# Side-chain changes in an antibody Fv directed at acyl carrier protein

The starting design was an antibody Fv modelled against a largely helical face of acyl carrier protein from Eubacteriales. All structures and effects on binding came from computation, and none was measured experimentally.

Target: MLEKMKEILAEQLGCDADMITEETSFKDDLGADSLDLLEVIMALEDEYGIEMNTEDLSDLNTVGDVMNYLKESGIEI

Starting design: VH: QVQLQQWGAGLLKPSETLSLTCAVYGGSLSDARFSWIRQPPGKGLEWIGEINHSGSANYNPSLKSRVTMSVDTSKNQFSLKVSSVTAADTAVYFCARVAFGSEYKDVWGKGTTVTVSS VL: QSVLTQPPSASGTPGQRVSISCSGSSSNIGSKLVWWYQQLPGTAPKLLIFGNRYRPSGVPDRFSGSKSGTSASLAISGLRSEDEADYYCAAKDGKLKAWVFGTGTKVTVL

Predicted complex (target, then binder):
């Protein structure tokens, strides 16, 4: 489950999936900007069949934040 | 609210270097991408390039040999230079901030009309 | 210079639905997000749709976007006279490492 997220992040951001943890920061650790984050979120929405409120994107700073958002949306991670 | 103000010389002779500057008010450079886009008279939009706060830039491959962008973080500004201009570079030039927060809004400058004389 | 193809024009009467197509390739629309811009005469472009289908705050819900395969579509329902403008799609192209705009569509309200 975290491994699937790592695969998506690695593909979208061009980084090493093995370096990603729940504490990984999109901006500080992966160098992702706002467009990169949008692309990641859209890939996750497609994978898990959800529609994220775009207002919530500013609250998602780490991989853990995304995992918590998915759990709150009823997705088993 | 983020606002962009752009300026630069609007009338050039062939072979000169176009130089435009865009100042960012009400926001930092660090959370966005900054672009230059041009529009020749009566024609569509052409992306010139983008730059981030660290100075990392990507350019339109068709213009890459003549284009340089830079950022001045102390002034909250980014700039465009296009060398060796010809009449084909006549256009309105826009700067834009592309940011993706809760509202996901672009902010654009009003445009600078650049004319390259024959 | 543009790699995304749009019809040069579209028209409708007030209240009608107008759709604008945007054709690309696997290296852009097929794998990247689609953006739509409205440009009123004499003004800078304004973002209408980001992320294939989302509207920025302040954009009326009669504007909608969709994407299928290597093509995207902008729809304007309930066409109004203020919708008369040029419309551009855009996407990043992974092979060019660059943003590409569509050729543009002039919408006329009859």
């Amino acid at each position: 489950m975290l491994e699937k997220m790592k695969e998506i992040l690695a593909e979208q951001l061009g980084c090493d999936a093995d370096m990603i943890t729940e504490e990984t920061s999109f901006k500080d650790d992966l160098g992702a900007d706002s467009l990169d984050l949008l692309e990641v979120i859209m890939a996750l929405e497609d994978e898990y069949g959800i529609e994220m409120n775009t207002e919530d994107l500013s609250d998602l700073n780490t991989v853990g934040d995304v995992m918590n958002y998915l759990k709150e949306s009823g997705i088993e991670i | 609210q983020v606002q962009l103000q752009q300026w630069g010389a609007g009338l050039l002779k062939p072979s000169e270097t176009l130089s435009l500057t865009c100042a960012v008010y009400g926001g930092s450079l660090s959370d966005a991408r900054f672009s230059w886009i041009r529009q020749p008279p009566g024609k569509g939009l052409e992306w010139i390039g983008e730059i981030n706060h660290s100075g990392s830039a990507n350019y339109n491959p068709s213009l890459k040999s003549r284009v340089t962008m830079s950022v001045d973080t102390s002034k909250n500004q980014f700039s465009l230079k296009v060398s060796s201009v010809t009449a084909a570079d006549t256009a309105v030039y826009f700067c834009a901030r592309v940011a993706f927060g809760s509202e996901y809004k672009d902010v654009w400058g009003k445009g600078t009309t650049v004319t390259v004389s024959s | 210079q543009s790699v995304l193809t749009q019809p040069p024009s579209a028209s409708g009467t007030p209240g009608q639905r107008v759709s604008i197509s945007c054709s690309g390739s696997s290296s852009n629309i097929g794998s990247k997000l689609v953006w739509w811009y409205q440009q009123l005469p004499g003004t800078a472009p304004k973002l209408l749709i980001f992320g294939n289908r989302y509207r920025p705050s302040g954009v009326p819900d009669r504007f909608s976007g969709s994407k299928s395969g290597t093509s995207a579509s902008l729809a304007i329902s309930g066409l109004r006279s203020e919708d008369e403008a040029d419309y551009y799609c855009a996407a990043k192209d992974g092979k060019l490492k660059a943003w590409v705009f569509g050729t543009g569509t002039k919408v006329t309200v009859l």

Antibody residues are marked HC (heavy chain) or LC (light chain) and numbered sequentially along each chain; unmarked residues belong to the target.

LC Leu33, Trp35, Phe50, Tyr54 and Trp99, with HC Phe100 and Tyr104, covered a hydrophobic patch formed by target Leu35, Leu38 and Met42. Salt bridges surrounded it, joining HC Asp31 to Lys27, HC Arg33 to Asp33 and Asp36, and LC Arg53 to Glu45. Each variant was made from the best design so far, termed the parent.

## Lysine in place of LC Tyr54

The tyrosine, in CDR-L2, lay against Met42 and Thr54 and hydrogen-bonded to Glu45. With lysine there, the binder's predicted hold was stronger, and this variant became the parent. Lysine still touched Met42, formed a salt bridge with Glu45 and hydrogen-bonded to the Met52 backbone. LC Arg53 also reached Asp46, although HC Arg33 lost Asp36. Positive charge probably suited this acidic edge.

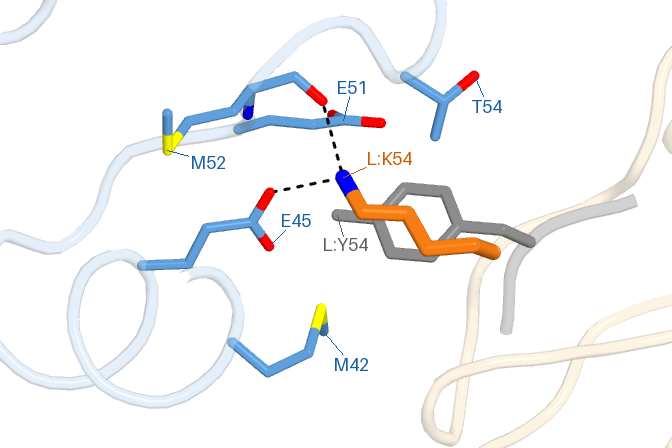
Lysine (orange) in place of LC Tyr54 (gray), with target Met42, Glu45, Glu51, Met52 and Thr54 (blue). In every panel, a dashed line is a polar contact in that particular model; the text goes by what most predictions agree on, which may be fewer bonds.

## Glutamine in place of HC Phe100, isoleucine of HC Asp106, glutamate of LC Gly30 and valine of LC Gly51

In the parent, HC Phe100 rested on Ser34 and Leu38, LC Gly51 grazed Leu38 and Met42, and the other two made no lasting contact. The variant showed improved predicted binding, and all four changes were kept. Valine packed against Leu38 and Met42, while glutamine only brushed Ser34. The Fv shifted, bringing HC Glu103 onto Ser34 and Leu35 and breaking the salt bridges to Lys27 and Asp33. Better hydrophobic filling may have helped, but no change was isolated.

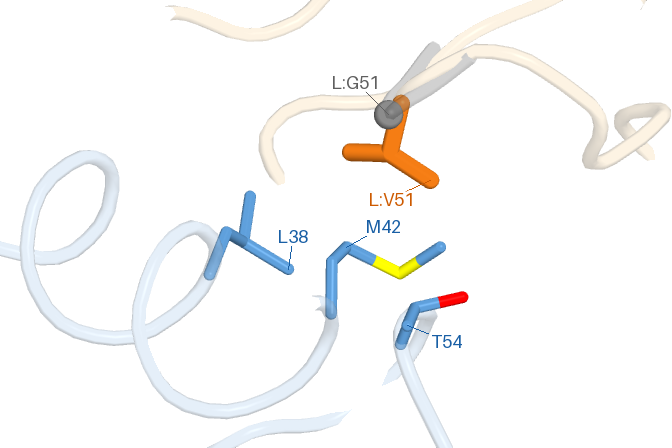
Valine in place of LC Gly51, with target Leu38, Met42 and Thr54.

## Glutamate in place of HC His53

This CDR-H2 histidine had no stable contact with the target. The computed effect of replacing it was neutral, and the parent was retained. Glutamate found no partner either, suggesting a position outside the interface.

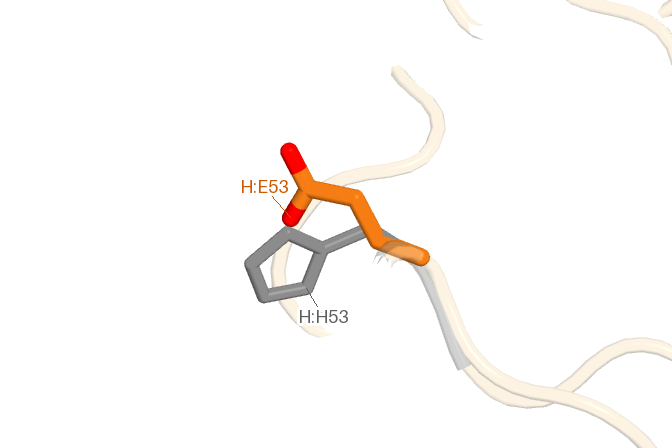
Glutamate in place of HC His53, with no target residue near enough to draw.

## Threonine in place of LC Leu33, isoleucine of LC Phe50, lysine of LC Arg53 and tyrosine of LC Arg55

LC Leu33 covered Leu38, Glu39 and Met42, and LC Phe50 met Thr54. LC Arg53 touched Met42 and paired with Glu45 and Asp46, while LC Arg55 skimmed Glu55. The variant's modelled hold was far weaker, and it was discarded. Threonine hydrogen-bonded to Glu39 but lost Leu38, isoleucine moved to Met42, lysine lost Asp46, and tyrosine made no lasting contact. The pose shifted, drawing HC Glu103 off Ser34 and Leu35. These losses probably outweighed the new contacts.

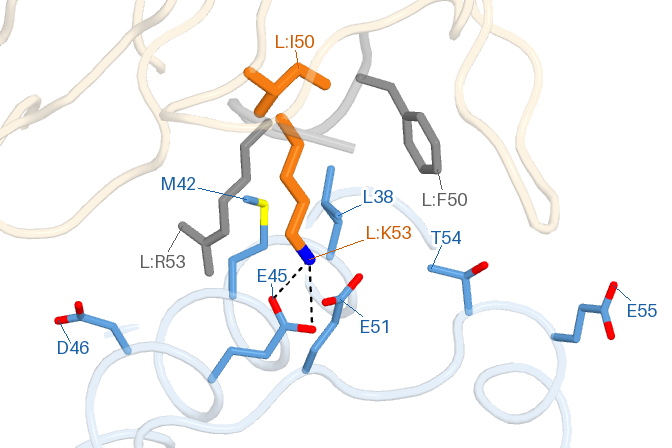
Lysine in place of LC Arg53 and isoleucine in place of LC Phe50, near target Met42, Glu45, Asp46 and Thr54.

## Aspartate in place of HC Ser102, glycine of both LC Lys32 and LC Val51, and tyrosine of LC Lys54

HC Ser102 grazed Glu55, LC Lys32 paired with Glu39, and LC Val51 covered Leu38 and Met42. LC Lys54 touched Met42 and bridged to Glu45 and Glu51. The variant showed greatly reduced predicted binding and was set aside. Tyrosine packed broadly, but aspartate and the glycines made little or no contact. Removing the salt bridges together with the valine's packing was the likely cost.

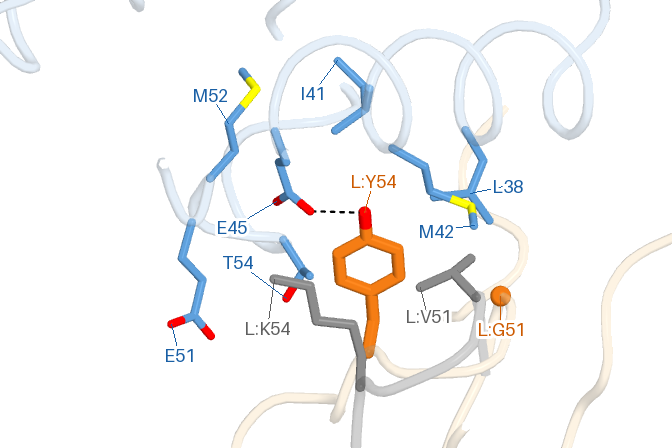
Tyrosine in place of LC Lys54 and glycine in place of LC Val51, near target Leu38, Met42, Glu45 and Glu51.

## Alanine in place of HC Val98, phenylalanine of HC Gln100, arginine of LC Lys32 and glycine of LC Val51

HC Val98 had no stable contact, HC Gln100 brushed Ser34, LC Lys32 paired with Glu39, and LC Val51 covered Leu38 and Met42. The predicted effect was strongly negative, so the parent stood. Alanine stayed clear of the target, phenylalanine packed against Asp33, Ser34 and Leu37, and arginine preserved the salt bridge. Glycine, however, scarcely reached Met42, again suggesting that packing at LC position 51 mattered.

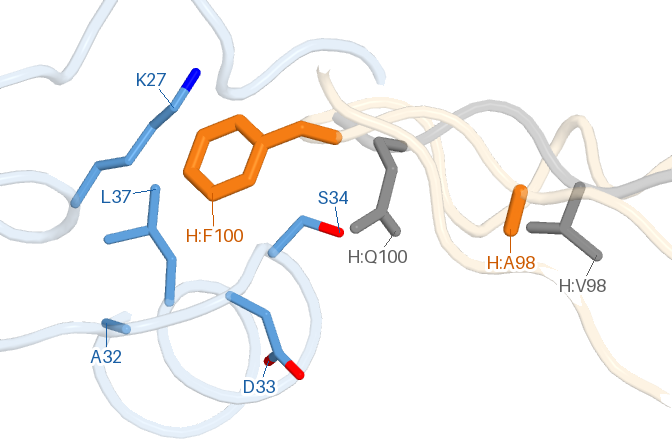
Phenylalanine in place of HC Gln100 and alanine in place of HC Val98, with target Asp33, Ser34 and Leu37.

## Valine in place of LC Pro56

The proline made only glancing contact with Glu55. With valine, the predicted hold was essentially unchanged, and the change was not kept. Valine made no lasting contact, so this position probably contributed little.

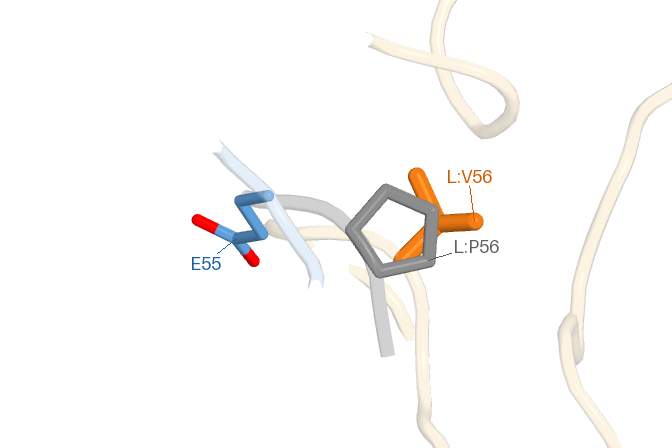
Valine in place of LC Pro56, with target Glu55.

## Tryptophan in place of LC Val51

The valine sat against Leu38 and Met42. The tryptophan variant showed sharply reduced computed binding and was dropped. It could not be placed reliably on the target, plausibly because the indole was too large for the space.

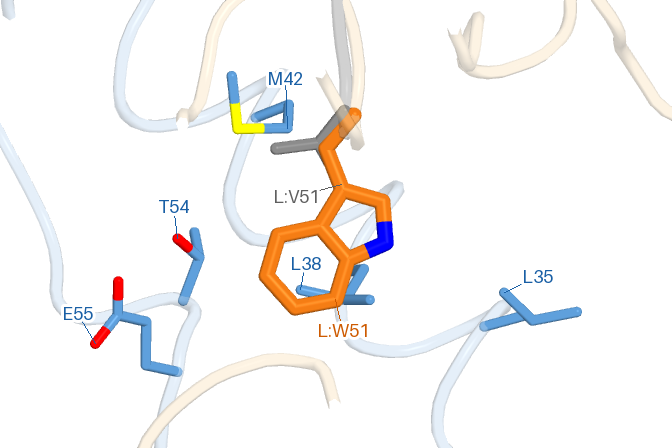
Tryptophan in place of LC Val51, overlaid on the parent's pose near target Leu38 and Met42.

## Lysine in place of LC Leu33

This CDR-L1 leucine contacted Leu38, Glu39 and Met42. The modelled effect of lysine was strongly negative, and the parent remained. No dependable pose emerged. Despite the nearby Glu39, a charge was probably poorly tolerated against two hydrophobic side chains.

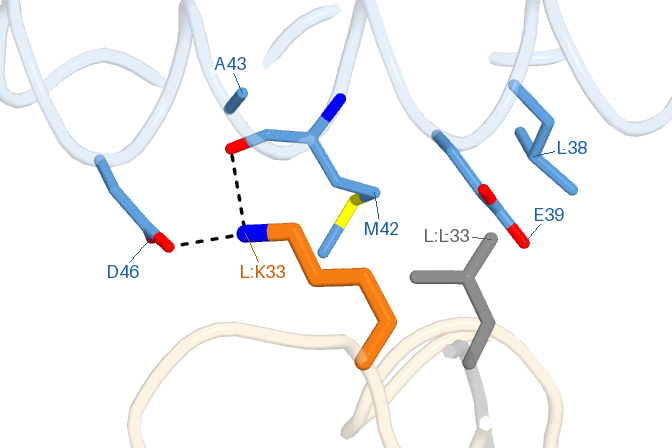
Lysine in place of LC Leu33, with target Leu38, Glu39 and Met42.

## Asparagine in place of LC Arg53

The arginine lay on Met42 and paired with Glu45 and Asp46. With asparagine, the expected hold was far weaker, and the variant was rejected. Its pose was uncertain, but a short, neutral amide could not have supplied either salt bridge.

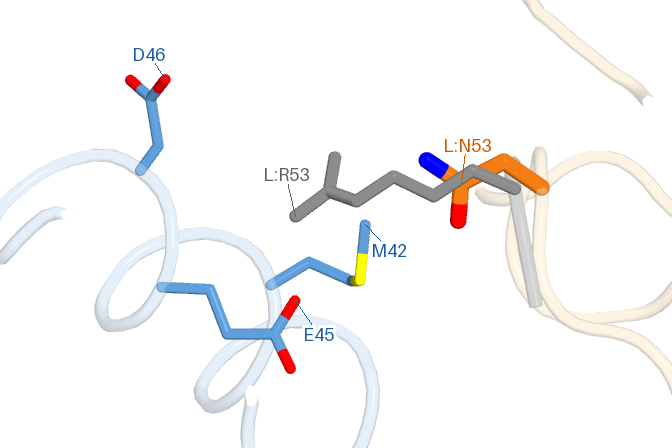
Asparagine in place of LC Arg53, with target Met42, Glu45 and Asp46.

## Arginine in place of HC Glu103

This CDR-H3 glutamate hydrogen-bonded to Ser34 and packed against it, Leu35 and Leu38. The variant showed much reduced predicted binding and was not retained. No reliable pose was found. Ser34 lies at the start of a helix, where negative charge is generally favored, so arginine may have been unsuitable despite the target's overall acidity.

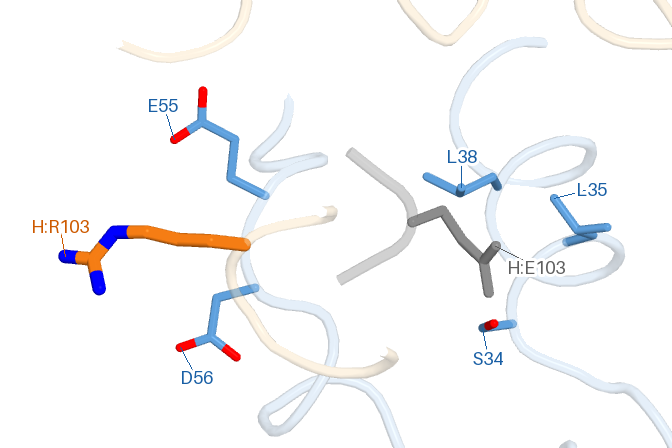
Arginine in place of HC Glu103, overlaid on the parent's pose near target Ser34, Leu35 and Leu38.

## Alanine in place of LC Lys32, methionine of LC Leu33 and phenylalanine of LC Val51

Between them, the original residues engaged Leu38, Glu39 and Met42. The computed effect was strongly negative, and the parent was kept. Without a trustworthy pose, contacts offered no explanation, although phenylalanine may have crowded the valine's site.

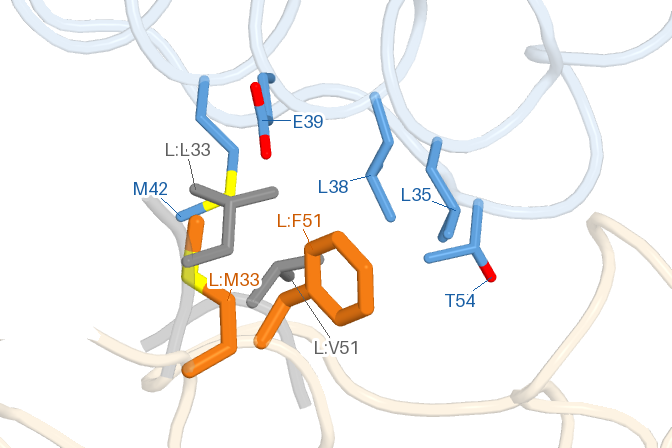
Phenylalanine in place of LC Val51 and methionine in place of LC Leu33, with target Leu38, Glu39 and Met42.

## Tryptophan in place of HC Gly101, histidine of LC Lys32, and leucine of both LC Phe50 and LC Val51

HC Gly101 skimmed Ser34, Glu55 and Leu57. LC Lys32 paired with Glu39, LC Phe50 met Thr54, and LC Val51 covered Leu38 and Met42. The variant's predicted hold was weaker, and it was discarded. Tryptophan gained packing around Ser34, and LC Leu51 kept the valine's contacts. However, histidine offered Glu39 only a hydrogen bond, LC Leu50 hardly reached Thr54, and HC Glu103 and HC Tyr104 lost packing, which together may explain the decline.

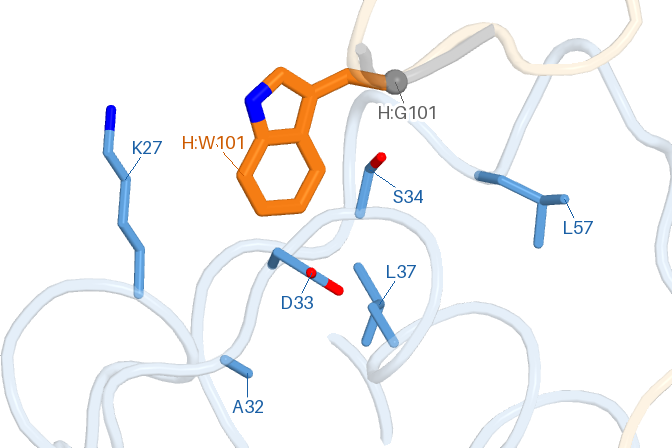
Tryptophan in place of HC Gly101, with target Lys27, Asp33, Ser34 and Leu37.

## Valine in place of HC Glu103, alanine of LC Leu33 and tyrosine of LC Trp99

HC Glu103 engaged Ser34, Leu35 and Leu38; LC Leu33 covered Leu38, Glu39 and Met42; and LC Trp99 rested on Leu35. The variant showed greatly reduced modelled binding and was dropped. Its pose was unresolved, but shrinking three side chains probably left the hydrophobic patch poorly covered.

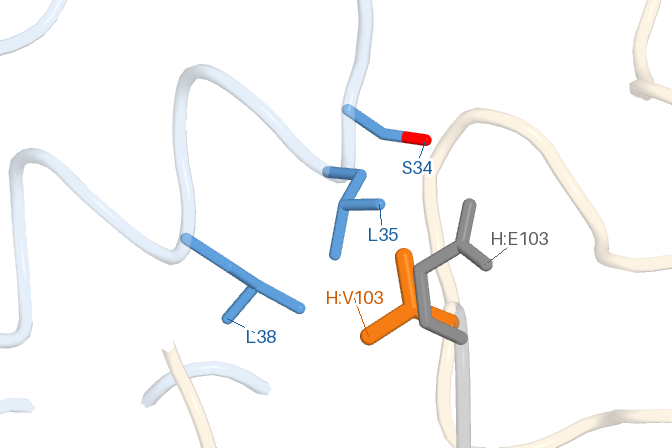
Valine in place of HC Glu103, with target Ser34, Leu35 and Leu38.

## Leucine in place of HC Phe34, and tyrosine of both LC Lys32 and LC Phe50

HC Phe34 had no stable contact, LC Lys32 paired with Glu39, and the framework residue LC Phe50 lay against Thr54. The predicted effect was positive, and all three changes were carried forward. LC Tyr50 kept the packing and added a hydrogen bond to Thr54. HC Leu34 stayed off the target, and LC Tyr32 only grazed Glu39, which gained a hydrogen bond from the LC Leu33 backbone. HC Arg33 and LC Trp35 settled onto Leu35. Together, these gains apparently outweighed the lost salt bridges to Glu39 and, from LC Lys54, to Glu51.

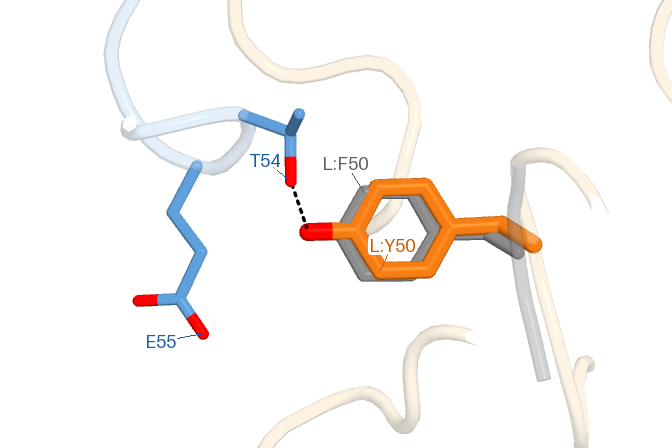
Tyrosine in place of LC Phe50, with target Thr54 and Glu55.

## The resulting design

This last variant was the best overall, with a confidently modelled interface and far better predicted binding than the starting design.

Final design: VH: QVQLQQWGAGLLKPSETLSLTCAVYGGSLSDARLSWIRQPPGKGLEWIGEINHSGSANYNPSLKSRVTMSVDTSKNQFSLKVSSVTAADTAVYFCARVAQGSEYKIVWGKGTTVTVSS VL: QSVLTQPPSASGTPGQRVSISCSGSSSNIESYLVWWYQQLPGTAPKLLIYVNRKRPSGVPDRFSGSKSGTSASLAISGLRSEDEADYYCAAKDGKLKAWVFGTGTKVTVL

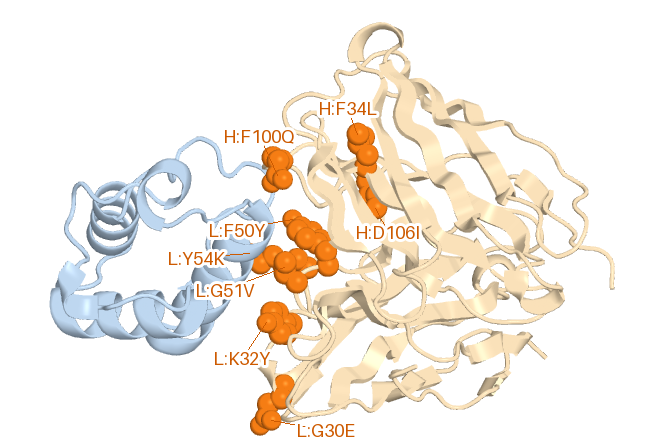
The final complex, with the target pale blue, the binder pale orange and side chains that differ from the start as orange spheres.

The predictions favored moderately sized aliphatic side chains, LC Leu33 and LC Val51, over target Leu38 and Met42, while LC Trp35 and LC Trp99 covered Leu35. They favored long, positive side chains, LC Arg53 and LC Lys54, at the acidic edge around Glu45 and Asp46, and HC Glu103 beside Ser34. The best design also offered hydrogen bonds from HC Gln100 to Ser34 and from LC Tyr50 to Thr54, though neither change was tested alone.

The predictions disfavored tryptophan at LC position 51, and probably phenylalanine or glycine there too. They also argued against a positive charge at LC position 33, a short neutral residue at LC position 53 and charge reversal at HC position 103. Even on this acidic target, positive charge appeared useful at the rim of the hydrophobic patch and harmful over it.